Designing a minibinder against a bacterial DUF1330 protein

The target was a bacterial DUF1330 domain-containing protein.

Target sequence: MTAHVSVQIRIKDRAKLKEYASQAPATVAAHGGRFIVRGNVTEVLSGNADLDVVAMIEFPDAETARRWYNSAEYQALIPIREQGADMVFALVEMP

Starting binder sequence: MTFRERFDRIARKYFPNRSPLYEIAEENLYFALGDDEEISDEDLEEAIRDFLKTFRRILARRAAQ

Predicted complex (target, then binder):
């Protein structure tokens, strides 16, 4: 049963974010994940949100998504990720 | 020439056919680099090679487990 990780991104430093973004997709792909949605937020239609980018990553199942996030290779990228952006990751499962 | 056209031209050397890896690399590198009109073909090719190097390293590490 596939699972999804939603990512809400507020950019702080574009150069650092690009350094993160050049490395992070390989970790996703190595765990069988793929991006199914990626987009710039051009307008917040309702609510209070300060975000620049929304992404959705699809994994084969929730356990796989957790292994990816907690993997040594992904975790090593978190310091540069935090310099580049504030990100909110949510694991999403269909009922 | 658009970013996607440049990516496709360069990426043929590195991705033998359409795959989830190709799509993920294109989308992420487009997102990270696509609005930088000053990026050179050489810098884009380096980014593609870095993606593949990281991917191969991770796969090798996982296989050793």
């Amino acid at each position: 049963m596939t699972a999804h990780v939603s990512v809400q991104i507020r950019i702080k430093d574009r150069a650092k974010l690009k350094e993160y973004a050049s490395q992070a997709p390989a970790t996703v792909a190595a765990h069988g994940g793929r991006f199914i949605v990626r987009g710039n937020v051009t307008e917040v239609l309702s609510g209070n949100a300060d975000l620049d980018v929304v992404a959705m990553i699809e994994f084969p199942d929730a356990e796989t998504a957790r292994r990816w996030y907690n993997s040594a290779e992904y975790q090593a990228l978190i310091p540069i990720r935090e310099q580049g952006a504030d990100m909110v990751f949510a694991l999403v499962e269909m009922p | 020439m658009t970013f996607r056209e440049r990516f496709d031209r360069i990426a043929r050397k590195y991705f033998p056919n359409r795959s989830p890896l190709y799509e993920i690399a294109e989308e992420n590198l487009y997102f990270a680099l696509g609005d930088d009109e000053e990026i050179s073909d050489e810098d884009l090719e380096e980014a593609i090679r870095d993606f593949l190097k990281t991917f191969r390293r991770i796969l090798a590490r996982r296989a050793a487990q």

All structures and outcomes described here were computed predictions, and no binding was measured.

(1) Phe31Tyr and Asp43Glu together gave a better predicted binder than the starting design, which had no reliable placement on the target. Tyr31, in binder helix 2, lay against target residues Phe35 through Arg38 and made a backbone hydrogen bond to Arg38. Glu43, in helix 3, formed a salt bridge with target Lys18. Neither change could be credited alone. This variant became the reference, the design on which further changes were made and judged.

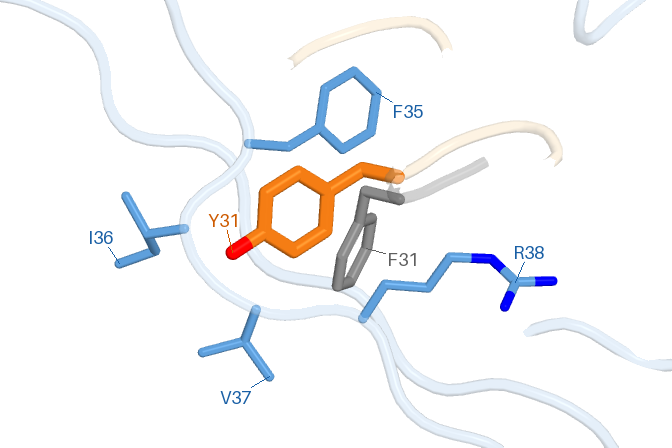
Phe31Tyr beside target Phe35 to Arg38, with the old side chain overlaid in gray, the new one in orange and target residues in blue. Throughout, dashed lines are the polar contacts of just the one model drawn; a bond that most other predictions lack is treated as absent in the text.

(2) Asn28Val, in helix 2, had a negative predicted effect and was discarded. Asn28 had rested on target Pro25, whereas the variant could not be placed with confidence. Valine's lack of a polar group, or its poor fit to helices, may have been responsible.

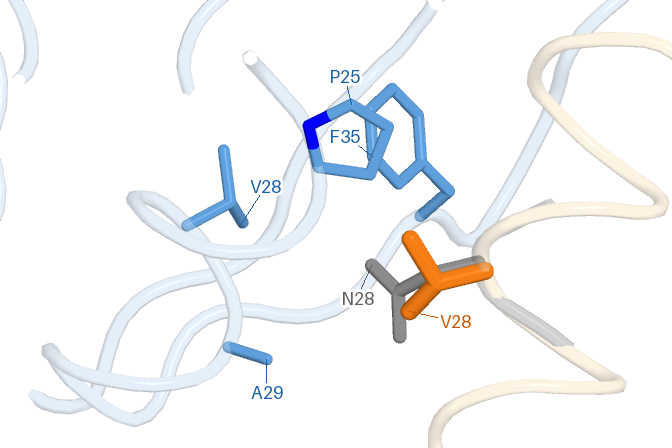
Asn28Val with target Pro25, Val28, Ala29 and Phe35.

(3) With Ile24Asp, Asn28Asp and Thr54Ile, the variant was predicted to bind better and became the reference. Asp28 traded target Pro25 for Arg34 and Phe35, hydrogen bonding to the Phe35 backbone. In helix 3, Ile54 kept threonine's contact with target Ala26 and added Gln23, plausibly through its larger nonpolar surface. Position 24 remained peripheral. Elsewhere, binder Phe55 gained target Ala26, while Tyr31 lost target Ile36 and Val37.

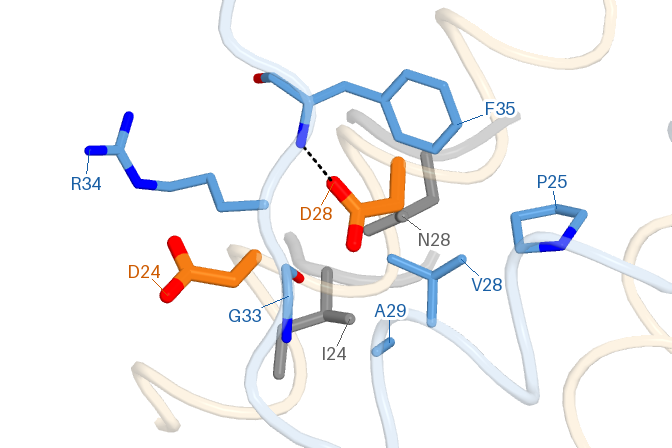
Asn28Asp and Ile24Asp near target Pro25, Ala29, Arg34 and Phe35.

(4) Leu29Thr, Tyr31Leu and Asp36Glu produced a far poorer predicted binder, and the reference stood. Tyr31 had lain against target Phe35 and Arg38, loop residue Asp36 had paired with target Lys18, and Leu29 had only grazed the surface. No dependable binding arrangement remained. Losing the aromatic ring was one possible cause, but the changes were not tested separately.

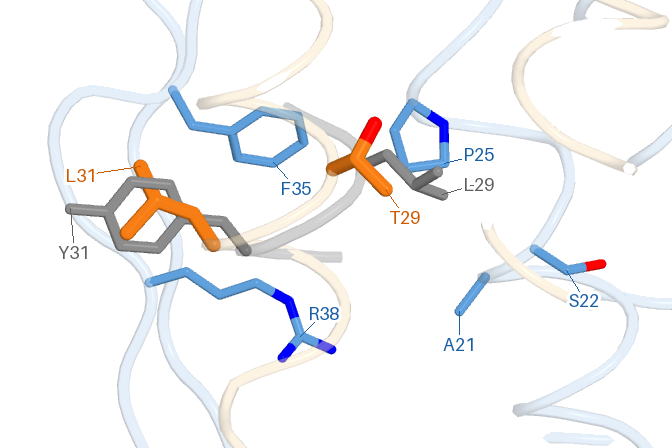
Tyr31Leu and Leu29Thr with target Ala21, Ser22, Pro25, Phe35 and Arg38.

(5) Ala32Gly left predicted binding essentially unchanged and was not adopted. Alanine in helix 2 had sat against target Pro25, while glycine merely brushed Ala21, Pro25 and Arg38. A new contact between binder Asp28 and target Ala29 may have offset the missing methyl group.

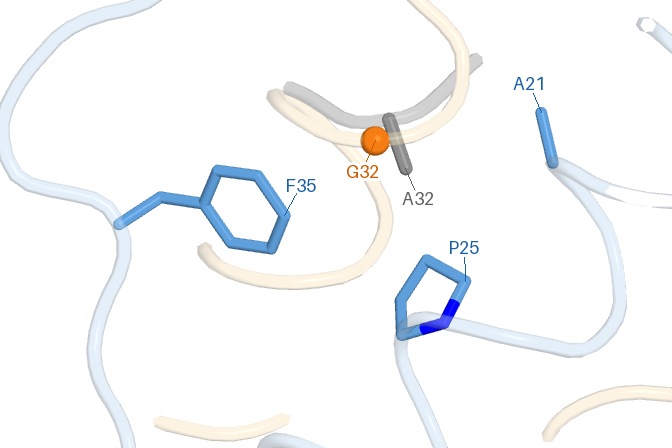
Ala32Gly beside target Ala21, Pro25 and Phe35.

(6) The predicted effect of Arg6Lys, Phe55Tyr and Arg62Lys was positive, and all three entered the reference. Position 6, in helix 1, had no consistent target contact, and Tyr55 covered target Ala26, Ala29 and Ala30 as phenylalanine had. Lys62 only skimmed target Ala30 and His31, to which arginine had hydrogen bonded. Relief of repulsion between binder Arg62 and target Arg67 may have helped, as may a new contact from binder Leu33 to target Ala21.

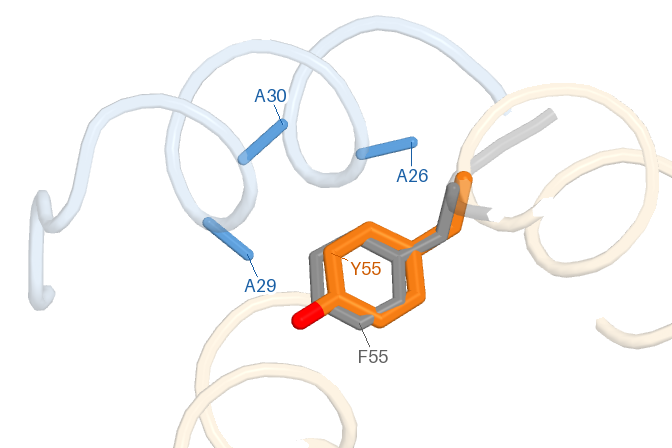
Phe55Tyr with target Ala26, Ala29 and Ala30.

(7) A variant carrying Glu43Ile, Phe51Gln and Tyr55Met was predicted to bind much worse and was dropped. In the reference, Glu43 scarcely reached target Lys18, but the rings at 51 and 55 covered target Pro25, Ala26, Ala29 and Ala30. The variant had no reliable placement, suggesting that flexible chains were poor substitutes for broad rings over these small nonpolar residues.

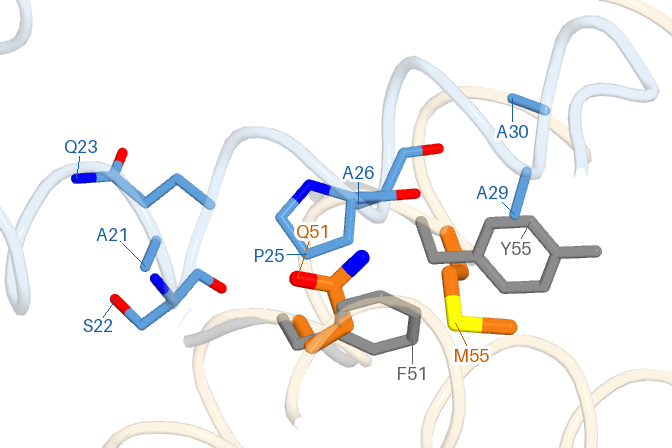
Tyr55Met and Phe51Gln overlaid on the earlier complex, near target Pro25, Ala26, Ala29 and Ala30.

(8) Phe51Tyr alone yielded a better predicted binder, which became the reference. The ring still lay on target Pro25 and Ala26, but the binder shifted. Asp28 left target Arg34 and Phe35 to contact Pro25 and form a salt bridge with Arg38, and binder Ala32 gained target Ala21. The added hydroxyl therefore seemed to act indirectly, by changing how the binder sat.

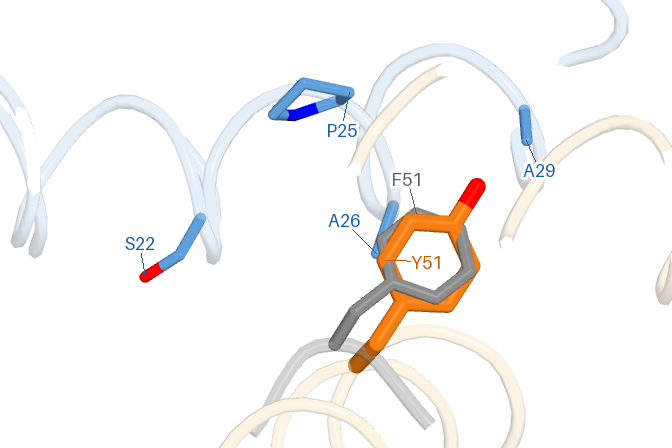
Phe51Tyr beside target Ser22, Pro25, Ala26 and Ala29.

(9) Asp24Ser, Ile58Arg and Arg61Lys had a strongly negative predicted effect and were not kept. In helix 3, Ile58 had nestled among target Thr27, Ala30, His31 and Glu73, of which arginine retained only Ala30 and His31. Lys61 did not preserve the salt bridge to target Glu73 despite its positive charge, and binder Lys62 lost a hydrogen bond it had by then formed to the target Ala30 backbone. Since Asp24 had made little contact, the damage probably arose in helix 3.

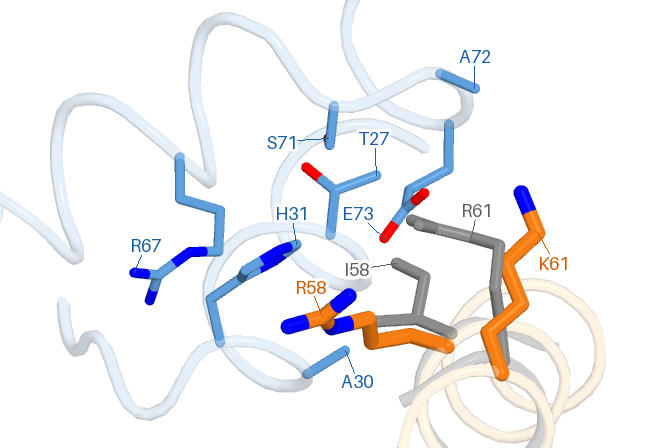
Ile58Arg and Arg61Lys with target Thr27, Ala30, His31 and Glu73.

(10) Combining Tyr31Phe, Tyr51Leu and Arg61His gave a much poorer predicted binder, leaving the reference in place. Tyr31 had contacted target Arg38, Tyr51 had covered target Pro25 and Ala26, and Arg61 had paired with target Glu73. No convincing complex emerged for the variant. Leucine offers less surface than tyrosine, and histidine is short and mostly uncharged, so several contacts may have weakened together.

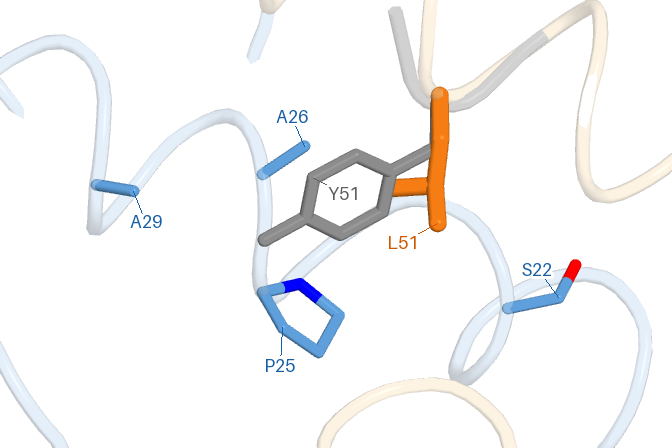
Tyr51Leu near target Ser22, Pro25, Ala26 and Ala29.

(11) Ala32Gly, repeated on the current reference, was predicted to bind worse, and alanine stayed. Ala32 now fitted against target Ala21 and Ser22, which glycine touched only lightly. The same change had been neutral in variant 5, suggesting that the methyl group mattered more once the binder's position and neighboring contacts had altered.

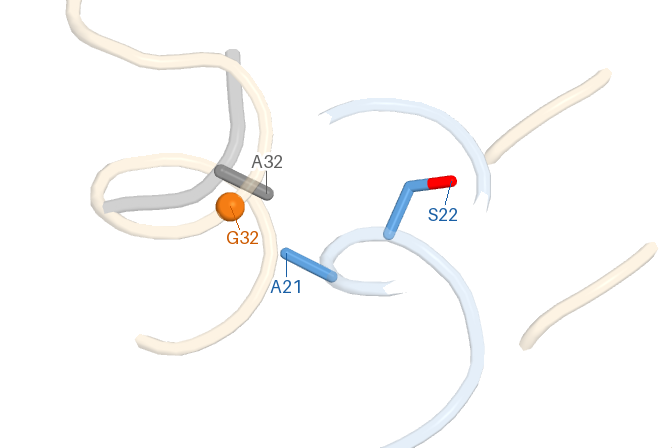
Ala32Gly with target Ala21 and Ser22.

(12) For Ile54Asn, the predicted effect was large and negative, so isoleucine was retained. Its close contacts with target Gln23 and Ala26 became marginal with asparagine. Because the two side chains differ chiefly in polarity and shape, this single change pointed to a need for nonpolar bulk at position 54.

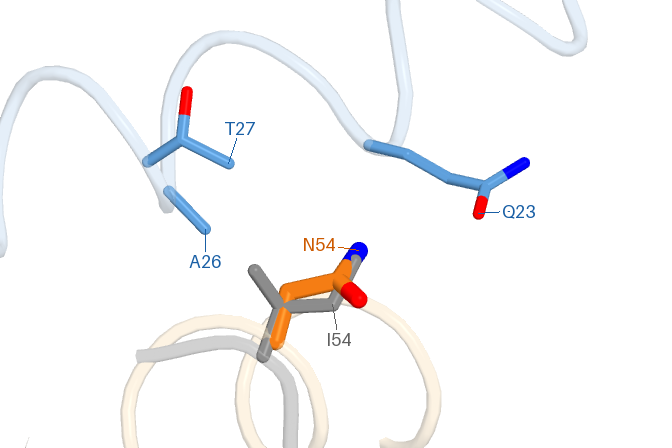
Ile54Asn beside target Gln23, Ala26 and Thr27.

(13) Asp24Met, Ala32Glu and Asp36Leu made a far poorer predicted binder and were discarded. Met24 settled against target Ala29, but Glu32 lost alanine's fit against target Ala21 and Ser22, and Leu36 could not replace the salt bridge to target Lys18. Binder Leu29 and Leu33 also lost target Ser22. A long, charged residue at 32 may have pushed this part of helix 2 away just as the loop lost its anchor.

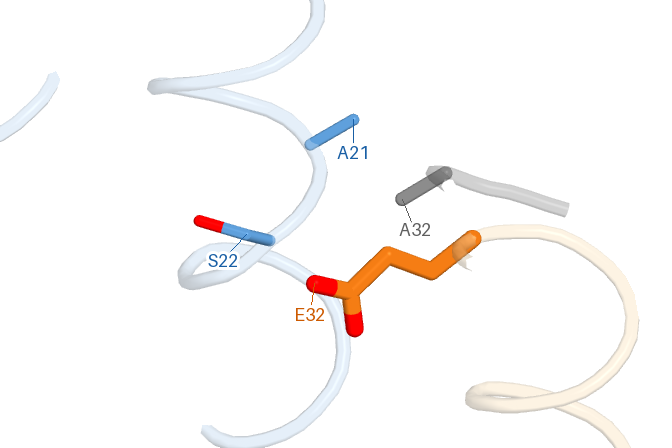
Ala32Glu with target Ala21 and Ser22.

(14) The variant with Ala32Ile, Tyr51Phe and Ile58Leu was predicted to bind far worse, and the reference was kept. It could not be positioned reliably, so the contacts did not identify a cause. Isoleucine may have crowded target Ala21 and Ser22, Phe51 reversed the favorable change of variant 8, and leucine's different branching may have fitted poorly among target Thr27, Ala30, His31 and Glu73.

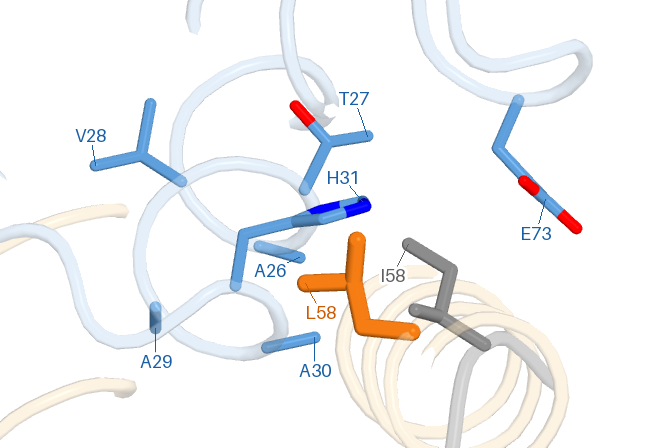
Ile58Leu overlaid on the earlier complex, near target Thr27, Ala30, His31 and Glu73.

(15) Tyr55Trp had a strongly negative predicted effect and was rejected. Tryptophan contacted target Ala29 and Ala30 just as tyrosine had, and binder Leu59 even gained Ala30. These contacts did not explain the result, although the larger ring may have been harder to accommodate.

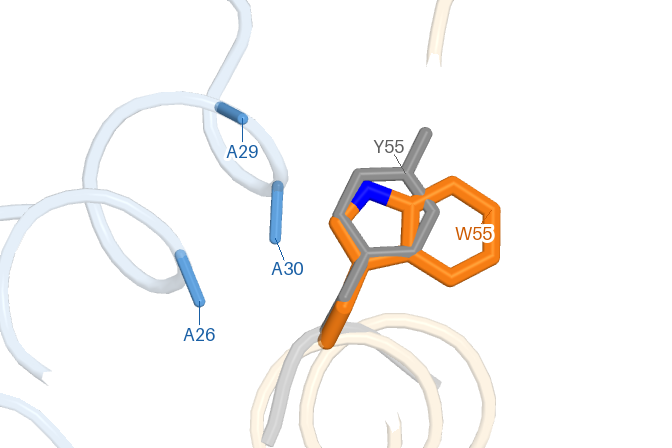
Tyr55Trp beside target Ala26, Ala29 and Ala30.

(16) With Asp28Asn, Tyr51Phe and Arg61Glu, the variant was a much poorer predicted binder and was not adopted. Neutral Asn28 kept target Pro25 and gained Phe35 but lost the salt bridge to Arg38. Glu61 put a negative charge beside target Glu73, probably turning attraction into repulsion. Phe51 added target Ala29, and binder Asp35 paired with target Arg38, but helix 2 lost contacts with target Lys18 and Ser22. The new interactions evidently did not make up for the losses.

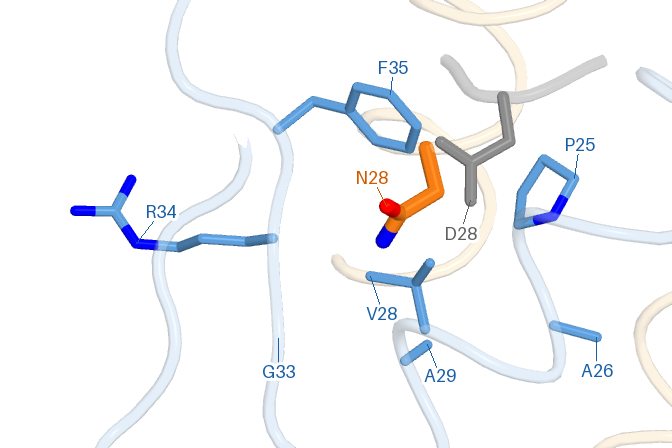
Asp28Asn with target Pro25, Ala29, Arg34 and Phe35.

The best design overall was variant 8, predicted to bind far better than the start and with a confidently modelled interface. It carried Arg6Lys, Ile24Asp, Asn28Asp, Phe31Tyr, Asp43Glu, Phe51Tyr, Thr54Ile, Phe55Tyr and Arg62Lys.

Final binder sequence: MTFREKFDRIARKYFPNRSPLYEDAEEDLYYALGDDEEISDEELEEAIRDYLKIYRRILARKAAQ

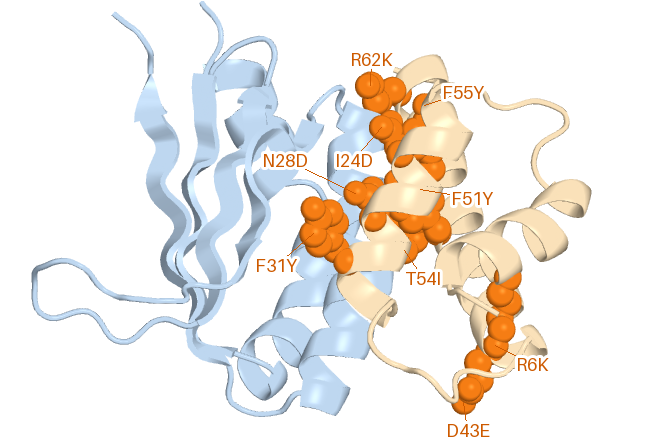
The final complex, with the target in pale blue, the binder in pale orange and side chains that differ from the start as orange spheres.

The predictions favored a binder that covered the target's alanine-rich helical face with two helices. On helix 3, this meant tyrosines at 51 and 55 over target Pro25, Ala26, Ala29 and Ala30, with nonpolar isoleucines at 54 and 58. On helix 2, it meant a small alanine at 32 against target Ala21 and Ser22, leucines at 29 and 33 beside it, and Tyr31 against target Arg38. Complementary charges bordered this patch: binder Asp28, Asp36 and Arg61 paired with target Arg38, Lys18 and Glu73, respectively, while Lys62 hydrogen bonded to the target Ala30 backbone.

The clearest residues to avoid, each tested alone, were asparagine at 54, tryptophan at 55, valine at 28 and, in the final arrangement, glycine at 32. With less certainty, because the changes came in groups, the predictions also disfavored large residues at 32, nonaromatic residues at 31, 51 or 55, replacement of Ile58, and loss of the bordering salt bridges.